User: This antibody site turns on a glutamate in a β-strand of the target, a glyoxalase/fosfomycin resistance/dioxygenase domain-containing protein from Bacillaceae. The complexes and the binding outcomes discussed here are all computed; none has been measured. Residues are numbered sequentially along each chain shown, not by an antibody scheme.
Target sequence: MRFHHLGLEVFSIDDSLSFYCGYLQFELEQVLLLGGEKIYFLTNGGLRLELVESKEAPNMHICFEVKEFPANLPADKEYHSYENGWESCFFNNGEGQLIELLKRN
Starting VH and VL sequences: VH: EVQLVESGGGLVQPGGSLRLSCAASGFTISNYQINWVRQAPGKGLEWVSYIRSRSNSGYYADSVKGRFTISRDNAKNSLYLQMNSLRAEDTAVYYCARASSLPDSEDAGTALEYWGQGTLVTVSS VL: DIVMTQSPLSLPVTPGEPASISCRSSQSLLTIVGITYFDWYLQKPGQSPQLLIYLVSKRASGVPDRFSGSGSGTDFTLKISRVEAEDVGVYYCMQDYTDITFGQGTRLEIK

Here is the predicted structure of the unmutated complex.
Amino acid sequence: MRFHHLGLEVFSIDDSLSFYCGYLQFELEQVLLLGGEKIYFLTNGGLRLELVESKEAPNMHICFEVKEFPANLPADKEYHSYENGWESCFFNNGEGQLIELLKRN
Amino acid sequence: EVQLVESGGGLVQPGGSLRLSCAASGFTISNYQINWVRQAPGKGLEWVSYIRSRSNSGYYADSVKGRFTISRDNAKNSLYLQMNSLRAEDTAVYYCARASSLPDSEDAGTALEYWGQGTLVTVSS
Amino acid sequence: DIVMTQSPLSLPVTPGEPASISCRSSQSLLTIVGITYFDWYLQKPGQSPQLLIYLVSKRASGVPDRFSGSGSGTDFTLKISRVEAEDVGVYYCMQDYTDITFGQGTRLEIK
């Protein structure tokens, strides 16, 4: 299990891209369309950010890459599969923190 | 094959409520952002709402915010639009539409590639 | 909200002639990452809308090559090199950078 990214829901994707890329000198790593959502991966010094637009109550999540999903995930878990072969599972860790497990095949 | 079929339209009085359904087939609805788009008779397209693929968050145009609620039922592979406090200006054909999902080798767009046939809502005394 | 303004609103054309439709956004759609989420849709009489052009200039599957899109920033253009009878309908531009907003539509008719 390895760290993959810090997910940031942002109110304005344009303002956030200007801030991280223009001001903090992050570089665009990749733009993906996952389930119809625009996903912006930015990198700086080994840190990977995932930016996704959210117009209400923006949230954050921490994503870890896994080879297989664990069997005993919390009851609020939600699985997703994408056409690029990626699979995700989102759940809360009981401390109000949103966790994603990402399985890339 | 990807298909979207809207239902639940009809005649309703101002101030009334109606629930629209969008049945999806050929894909798993929880994996995609799905939109409601409406078209008043003789008028243009207006975006109404979408629900995110990676959360249950719904977003709304200002004209419907606080009155409409988007939701999905993953077990039924269906999307819903609960419309409350309906007004004459809500009279329209309501479409559900799914964005494209092709793997991104070219910075693929979020274009609305799949549309249902629409369902008519008429708000009239 | 980003307002999308189409011109003309009504476009009568003679079959076989070229046609051009303009769309202007109220703010630049040019991003720091170089992606412009701008589409064209066609709604033929009695039908649901259909995707025509995405990402400014890319034709959707099955769209004839007589359709082409271009533009950047705030100014976008759809061109039809030779109008055919099946091209009749209402054309909508759309942006999806921050919100989804449509232009008011351009009605293309055979005269």
């Amino acid at each position: 299990m390895r760290f993959h990214h810090l997910g940031l829901e942002v109110f304005s994707i344009d303002d956030s891209l200007s801030f991280y890329c223009g001001y903090l000198q992050f570089e665009l790593e990749q733009v993906l369309l996952l389930g119809g959502e625009k996903i912006y991966f930015l990198t700086n010094g080994g840190l990977r950010l995932e930016l996704v637009e959210s117009k209400e109550a923006p949230n954050m999540h921490i994503c870890f890459e896994v080879k297989e999903f664990p069997a005993n995930l919390p009851a609020d878990k939600e699985y997703h599969s994408y056409e690029n072969g990626w699979e995700s599972c989102f759940f809360n860790n009981g401390e109000g923190q949103l966790i994603e497990l990402l399985k890339r095949n | 094959e990807v298909q979207l079929v809207e239902s639940g339209g009809g005649l309703v009085q101002p101030g009334g409520s109606l629930r629209l359904s969008c049945a999806a087939s050929g894909f798993t609805i929880s994996n995609y952002q799905i939109n409601w788009v409406r078209q008043a008779p003789g008028k243009g397209l207006e975006w109404v709402s979408y629900i995110r693929s990676r959360s249950n968050s719904g977003y709304y145009a200002d004209s419907v915010k606080g009155r409409f609620t988007i939701s999905r039922d993953n077990a039924k592979n269906s999307l819903y639009l609960q419309m409350n406090s309906l007004r004459a200006e809500d009279t329209a054909v309501y479409y559900c539409a799914r964005a494209s999902s092709l793997p991104d080798s070219e910075d693929a767009g979020t274009a609305l590639e799949y549309w249902g046939q629409g369902t008519l809502v008429t708000v009239s005394s | 909200d980003i307002v999308m303004t189409q011109s003309p609103l009504s476009l009568p054309v003679t079959p076989g002639e070229p046609a051009s439709i303009s769309c202007r956004s109220s703010q630049s759609l040019l991003t720091i990452v170089g992606i412009t989420y701008f589409d064209w849709y066609l709604q033929k009489p009695g039908q649901s809308p259909q995707l025509l052009i995405y990402l400014v200039s890319k034709r959707a599957s099955g769209v004839p090559d007589r359709f082409s899109g271009s533009g950047s920033g705030t100014d976008f253009t759809l061109k039809i090199s030779r109008v055919e009878a099946e091209d009749v309908g209402v054309y909508y531009c759309m942006q999806d950078y921050t919100d989804i907003t449509f232009g008011q539509g351009t009605r293309l008719e055979i005269k």
What does that glutamate meet in the starting design?

Model: It is target E37, and two CDR-H2 arginines reach it. VH R52 forms salt bridges with target E9 and E37. VH R54 packs on E37, Y82 and F90 and forms salt bridges with E50 and E100. CDR-H1 lies along target G35 and S81. The light chain covers the other side: VL Y37 and D96 meet target K38, and VL Y97 meets D14. This design is the first current lead.

User: True or false: the VH D104->S, VL D99->Y candidate is predicted to bind the target less tightly than the current lead does.

Model: False; predicted binding is roughly equal, so the current lead stays. In CDR-L3, VL D99 has a salt bridge with target K55, while Y99 packs on K55 instead. That packing may make up for the lost charge pair. In CDR-H3, VH D104 only grazes target V31 and L32, and S104 has no steady contact. Elsewhere, VL D96 loses its salt bridge with K38.

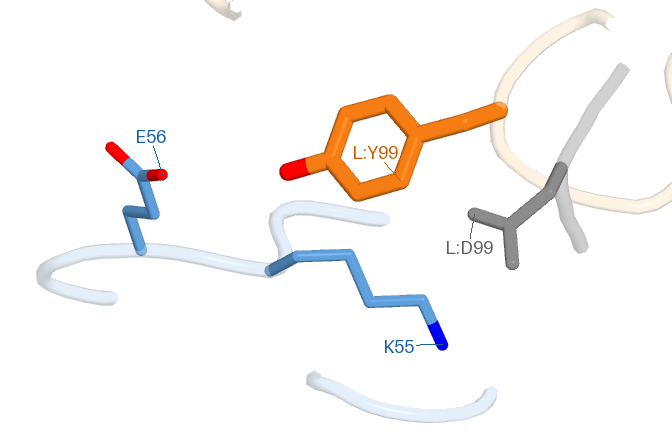
VL D99->Y beside target K55 and E56, with the old side chain in gray, the new one in orange and the target's residues in blue. Only one of the repeated predictions is pictured each time, with dashes for its possible hydrogen bonds; the text follows the consensus of the predictions, so the two can differ.

User: Is predicted binding lower or higher after VH S55->T, VH D104->L and VL V33->I?

Model: Neither; it is essentially the same, and the current lead is kept. VL V33, in CDR-L1, packs on target L28, and the larger I33 also reaches Y40. In CDR-H2, VH S55 has no steady contact and T55 just touches E9. VH L104 loses the slight contact D104 had. Meanwhile VH S53 loses its H-bonds to target E37 and H80, which may cancel the small hydrophobic gain.

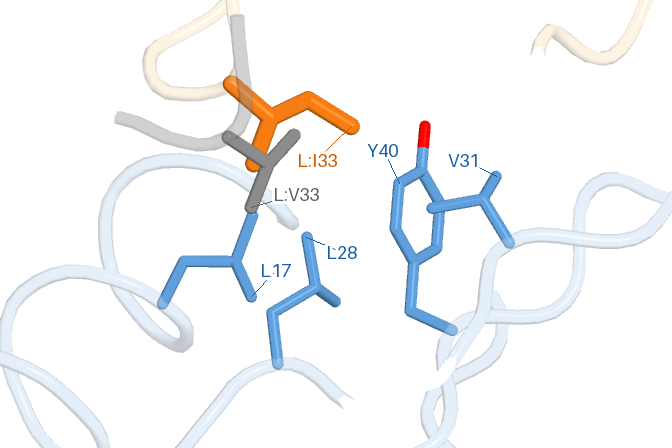
VL V33->I near target L17, L28, V31 and Y40.

User: Could VH R54->I, VL V33->I and VL Y37->E together give the binder a tighter hold on the target?

Model: No, a much looser hold is predicted, and the current lead stands. The modelled complex is too uncertain to show what the new residues touch. What is at stake is clear from the lead: VH R54 pairs with target E50 and E100, and VL Y37 packs on K38 and H-bonds to Y40. Isoleucine has no charge to offer those glutamates, a likely part of the loss, but the three mutations cannot be separated.

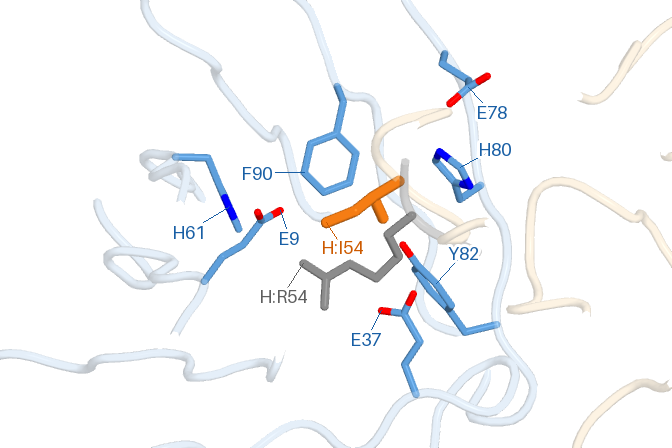
VH R54->I among target E9, E37, H80, Y82 and F90.

User: True or false: the VH N31->F candidate is predicted to bind the target less tightly than the current lead does.

Model: True, it is predicted to bind less tightly, so the current lead is unchanged. VH N31, in CDR-H1, packs on target S81 and H-bonds to both its side chain and its backbone. The pose with F31 is not reliable enough to read new contacts. This mutation is alone, so the loss belongs to it, probably because phenylalanine's side chain cannot form H-bonds with this polar serine.

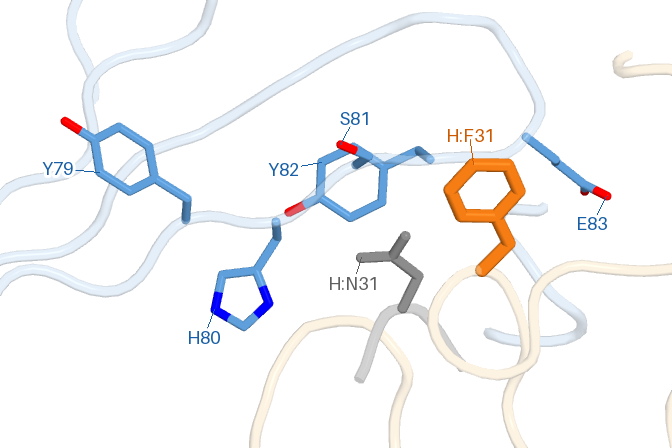
VH N31->F near target Y79, H80, S81, Y82 and E83.

User: Is predicted binding lower or higher after VL Y97->K and VL T98->S?

Model: Neither; the two are about level, and the current lead remains. Both positions are in CDR-L3. VL Y97 packs on target D14 and H-bonds to it; K97 replaces that with a salt bridge. Opposite charges probably compensate for the lost tyrosine contacts. VL T98 lightly touches target E53 and K55, and S98 keeps only the touch on K55.

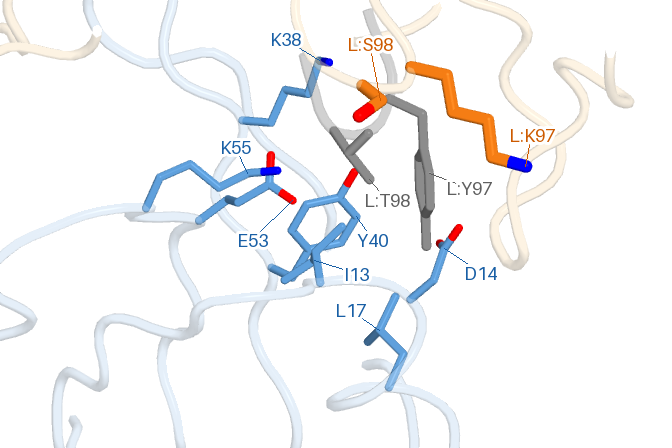
VL Y97->K and VL T98->S near target D14, L17, K38, E53 and K55.

User: Could VH S57->R with VL I32->Y give the binder a tighter hold on the target?

Model: Yes, a tighter hold is predicted, and this candidate becomes the current lead. VH S57, in CDR-H2, has no steady contact; R57 forms a salt bridge with target E9 and H-bonds to the backbone of E56 and A57. VL I32, in CDR-L1, packs only on target L17, whereas Y32 packs on D14, L17, S18 and C21, and its backbone H-bonds to D14. Added charge pairing and a larger aromatic surface both plausibly help, but neither mutation can claim the gain alone. VL D99 loses its salt bridge with K55 here.

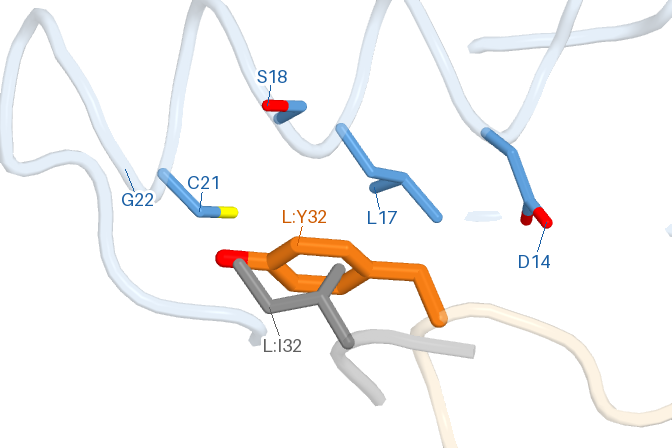
VL I32->Y against target D14, L17, S18, C21 and G22.

User: True or false: the VH Y59->R, VL Y37->M, VL Y97->A candidate is predicted to bind the target less tightly than the current lead does.

Model: True, and by a wide margin in the prediction; the current lead holds. Three tyrosines go at once. VH Y59, in CDR-H2, H-bonds to target S54 and packs on K55 and E56; VL Y37 serves K38 and Y40; VL Y97 serves D14. No dependable contacts can be read for the replacements. Losing three aromatic side chains together is a likely cause, though the share of each is unknown.

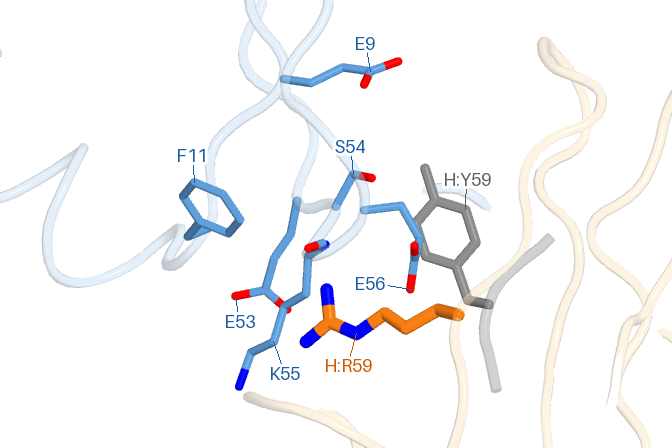
VH Y59->R near target E9, E53, S54, K55 and E56.

User: Is predicted binding lower or higher after VH R57->K and VL Y37->E?

Model: Lower, so the current lead is retained. VH R57 pairs with target E9 and H-bonds to the backbone of E56 and A57. Lysine keeps the positive charge, but the new pose is too doubtful to show whether it keeps those contacts. VL Y37->E also removes the aromatic ring that packs on target K38. Either mutation could be responsible.

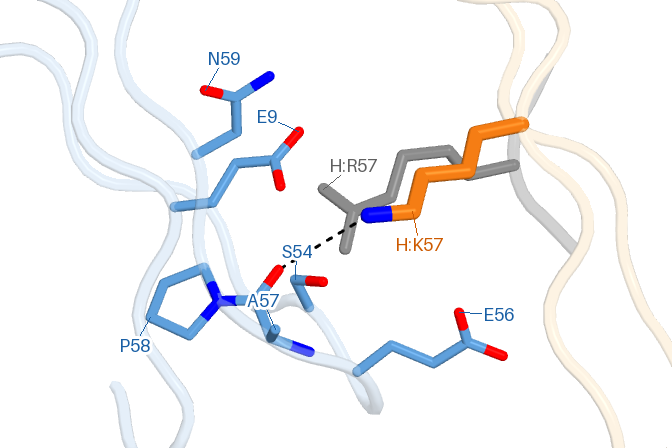
VH R57->K near target E9, S54, E56, A57 and N59.

User: Could VL Y37->E by itself give the binder a tighter hold on the target?

Model: No, a looser hold is predicted, and the current lead stays in place. A glutamate might seem a good partner for the positive charge of target K38, yet the prediction disfavors it. The likely cost is tyrosine's ring on K38 and its H-bond to Y40, although the new pose is too uncertain to confirm this. Since this mutation is harmful alone, the effect of VH R57->K in the previous pair remains unknown.

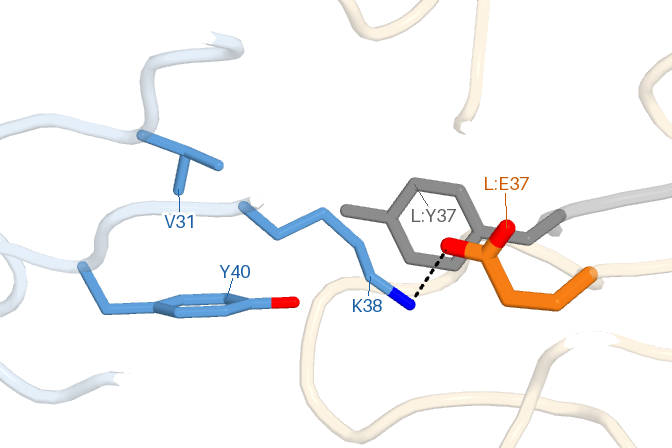
VL Y37->E near target V31, K38 and Y40.

User: True or false: the VH S55->Q candidate is predicted to bind the target less tightly than the current lead does.

Model: False; it is predicted to bind more tightly, and it becomes the current lead. VH S55 has no steady contact with the target, whereas Q55 packs on target L98. The longer side chain probably makes that reach possible; the shorter T55, tried earlier in a mixed candidate, merely touched E9. As the only change, S55->Q accounts for this predicted gain.

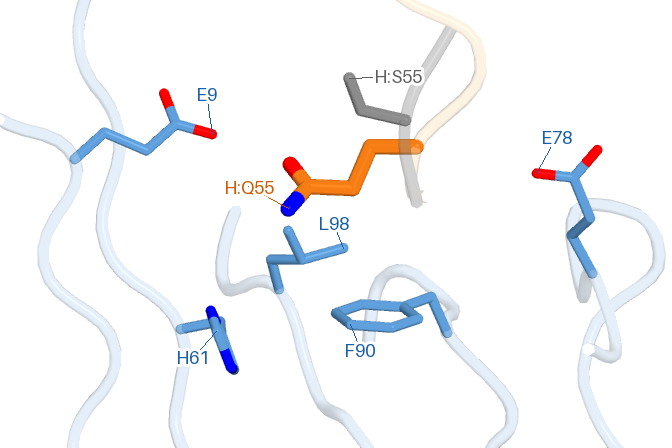
VH S55->Q near target E9, H61, E78, F90 and L98.

User: Is predicted binding lower or higher after VH Y32->W, VH S101->D and VL Y97->K?

Model: Neither; it barely shifts, and the current lead is kept. VH Y32, in CDR-H1, packs on target G35 and E83, and W32 does the same. VL K97 again trades tyrosine's contacts with D14 for a salt bridge. VH S101, in CDR-H3, only brushes E83, and D101 has no steady contact. The level result fits one aromatic replacing another and a charge pair replacing an H-bond.

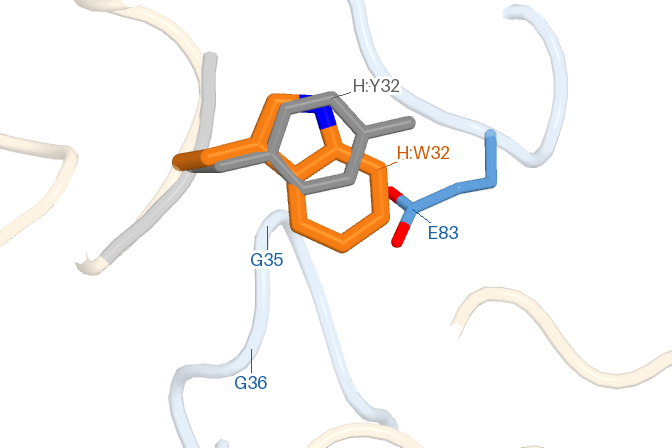
VH Y32->W near target G35, G36 and E83.

User: Could VH R52->P with VH D107->N give the binder a tighter hold on the target?

Model: No, a far looser hold is predicted, so the current lead stands. VH R52 packs on target E37 and forms salt bridges with E9 and E37; P52 only skims E37. Proline has no charge to pair with the glutamates, the likeliest reason for the drop. VH residue 107, in CDR-H3, has no steady contact before or after, but the candidate does not isolate R52->P. VH Q55 also loses its packing on L98.

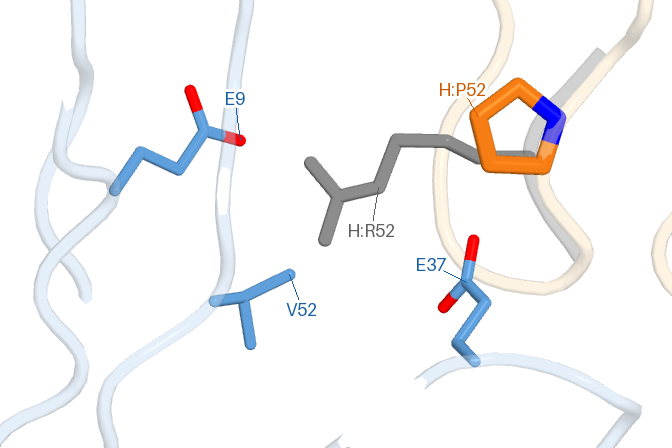
VH R52->P near target E9, E37 and V52.

User: True or false: the VH Y32->W candidate is predicted to bind the target less tightly than the current lead does.

Model: False; predicted binding is roughly equal, and the current lead remains. Tested alone, W32 keeps the packing on target G35 and E83 and adds G36. Elsewhere, VH R57 gains an H-bond to S54 while VH N74, in the framework, loses one to E78. Either aromatic side chain seems to suit this spot, and the extra contact brings no predicted advantage.

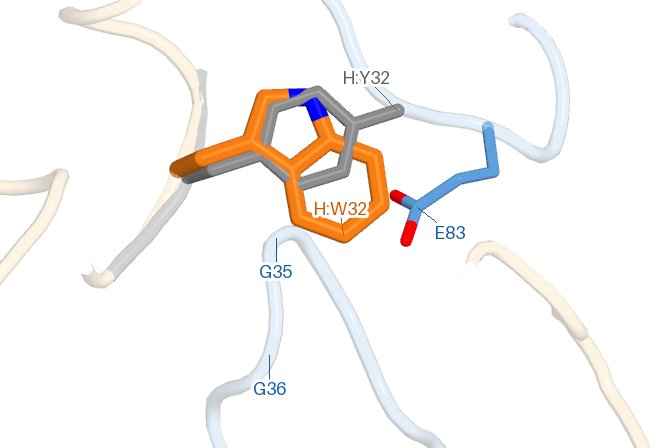
VH Y32->W, as a single mutation, near target G35, G36 and E83.

User: Is predicted binding lower or higher after VH R52->L, VL D96->Y and VL T98->I?

Model: Much lower, and the current lead is unchanged. VH L52 still packs on target E37 but loses both salt bridges. VL Y96 keeps the backbone H-bond to K38 but not D96's salt bridge. VL T98 H-bonds to target E53 and K55, while I98 only touches K55. Polar and charged partners are swapped for side chains that cannot replace them, which probably explains the drop, though not how it divides among the three.

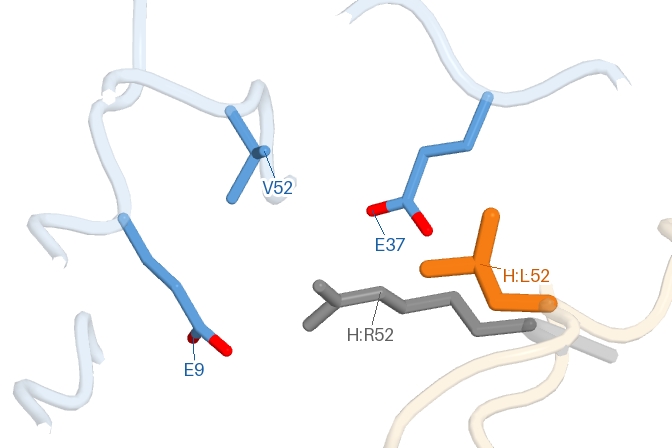
VH R52->L near target E9, E37 and V52.

User: Could VH Q33->N, VH A108->V and VH T110->V give the binder a tighter hold on the target?

Model: Yes, a tighter hold is predicted, and this candidate becomes the current lead. In CDR-H1, VH N33 keeps the backbone-to-backbone H-bond with target G35, and its side chain adds one to the backbone of G36. In CDR-H3, V110 packs on K38 as T110 did, while V108 loses A108's slight touch on L33. The new H-bond is the clearest gain, so it may contribute, but the three mutations are not separated.

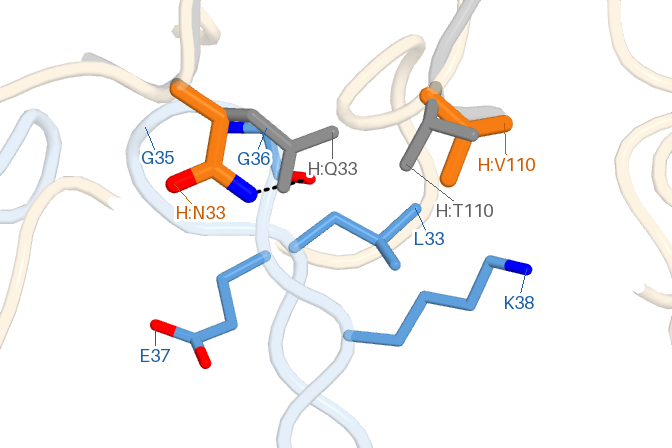
VH Q33->N and VH T110->V near target L33, G35, G36, E37 and K38.

User: True or false: the VH D107->L, VL I35->M, VL D96->Y candidate is predicted to bind the target less tightly than the current lead does.

Model: True, it is predicted to bind less tightly, so the current lead holds. VH L107 gains packing on target L32, which D107 does not touch. VL M35 loses I35's light touch on V31, and VL Y96 again gives up the salt bridge with K38 while keeping the backbone H-bond. VL Y32 also stops packing on D14. The lost charge pair may outweigh the new hydrophobic contact, but the mutations are mixed.

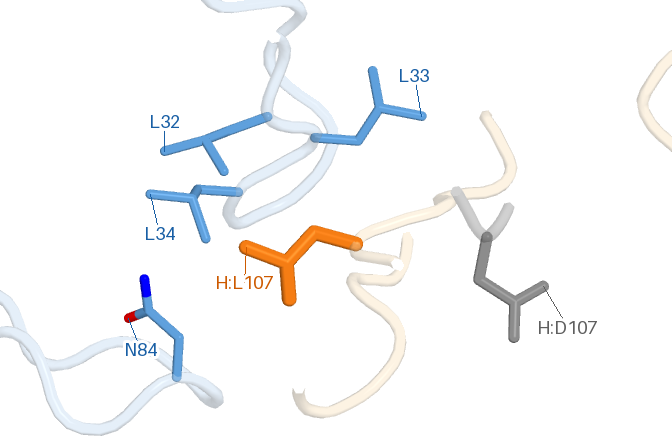
VH D107->L near target L32, L33, L34 and N84, with the old binder laid onto the new pose.

User: Is predicted binding lower or higher after VH R52->N, VH R54->Q and VH G109->F?

Model: Far lower, and the current lead stays. VH N52 only brushes target E37, losing the salt bridges with E9 and E37. VH Q54 keeps packing on Y82 and F90 and gains an H-bond to Y82, but gives up the salt bridges with E37 and E50. VH F109 packs on L33, which G109 merely touches. Neutral side chains cannot replace two arginines among glutamates, the probable main cost, though the contributions are not isolated.

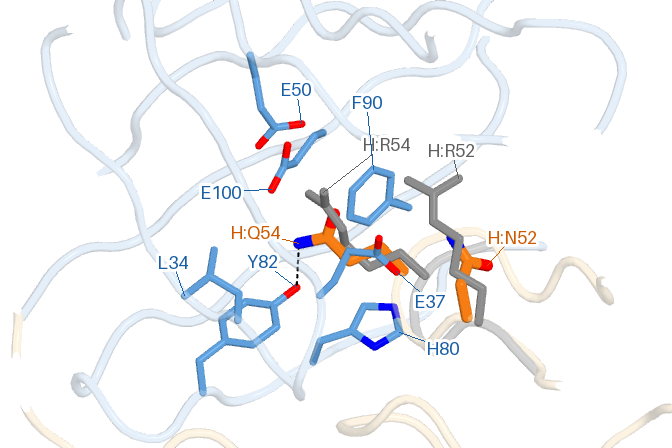
VH R54->Q and VH R52->N near target E37, E50, H80, Y82 and F90.

User: Which design comes out best?

Model: The one carrying VH Q33->N, S55->Q, S57->R, A108->V and T110->V with VL I32->Y. It is predicted to bind far more tightly than the starting design, and its modelled interface is moderately confident.
Best VH and VL sequences: VH: EVQLVESGGGLVQPGGSLRLSCAASGFTISNYNINWVRQAPGKGLEWVSYIRSRQNRGYYADSVKGRFTISRDNAKNSLYLQMNSLRAEDTAVYYCARASSLPDSEDVGVALEYWGQGTLVTVSS VL: DIVMTQSPLSLPVTPGEPASISCRSSQSLLTYVGITYFDWYLQKPGQSPQLLIYLVSKRASGVPDRFSGSGSGTDFTLKISRVEAEDVGVYYCMQDYTDITFGQGTRLEIK

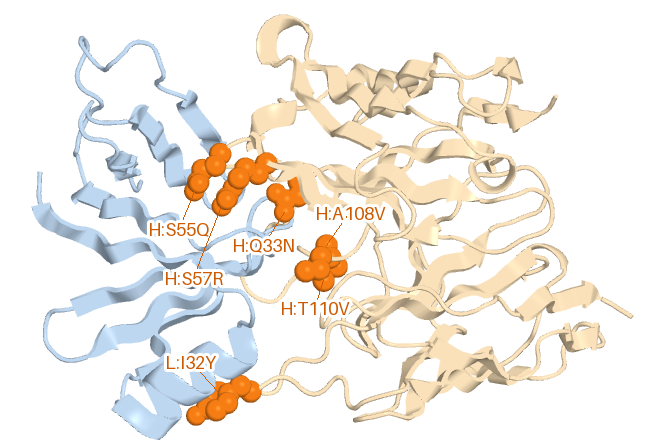
The whole final complex, with the target in pale blue, the binder in pale orange and the side chains that differ from the start as orange spheres.

User: What does this target want from a binder?

Model: Above all, the predictions favor positive charge against target E9, E37 and E50. They favor arginine at VH 52 and 54: every candidate replacing either one fell far behind, although always with other mutations present. Arginine at VH 57 fits the same pattern, but it arrived with VL Y32, and lysine there was never tested alone.

Around that core, VH 55 favors glutamine, long enough to reach L98 or E9. VH 31 favors asparagine, which H-bonds to S81; phenylalanine is disfavored. VH 32 accepts tyrosine or tryptophan over G35 and E83. Asparagine at VH 33 looks promising beside G36, with its own effect unproven.

On the light chain, tyrosine at VL 37 is favored for K38 and Y40, and glutamate is to be avoided. Tyrosine at VL 32 suits the surface of D14, L17, S18 and C21, again with shared credit. VL 97 tolerates tyrosine or lysine against D14; alanine appeared only in a poor mixed candidate. Aspartate at VL 96 pairs with K38, and both mixed candidates with tyrosine there did worse.

The pattern to avoid is trading a charged or H-bonding contact for a greasy side chain: extra hydrophobic packing did not rescue the predictions when those contacts were lost.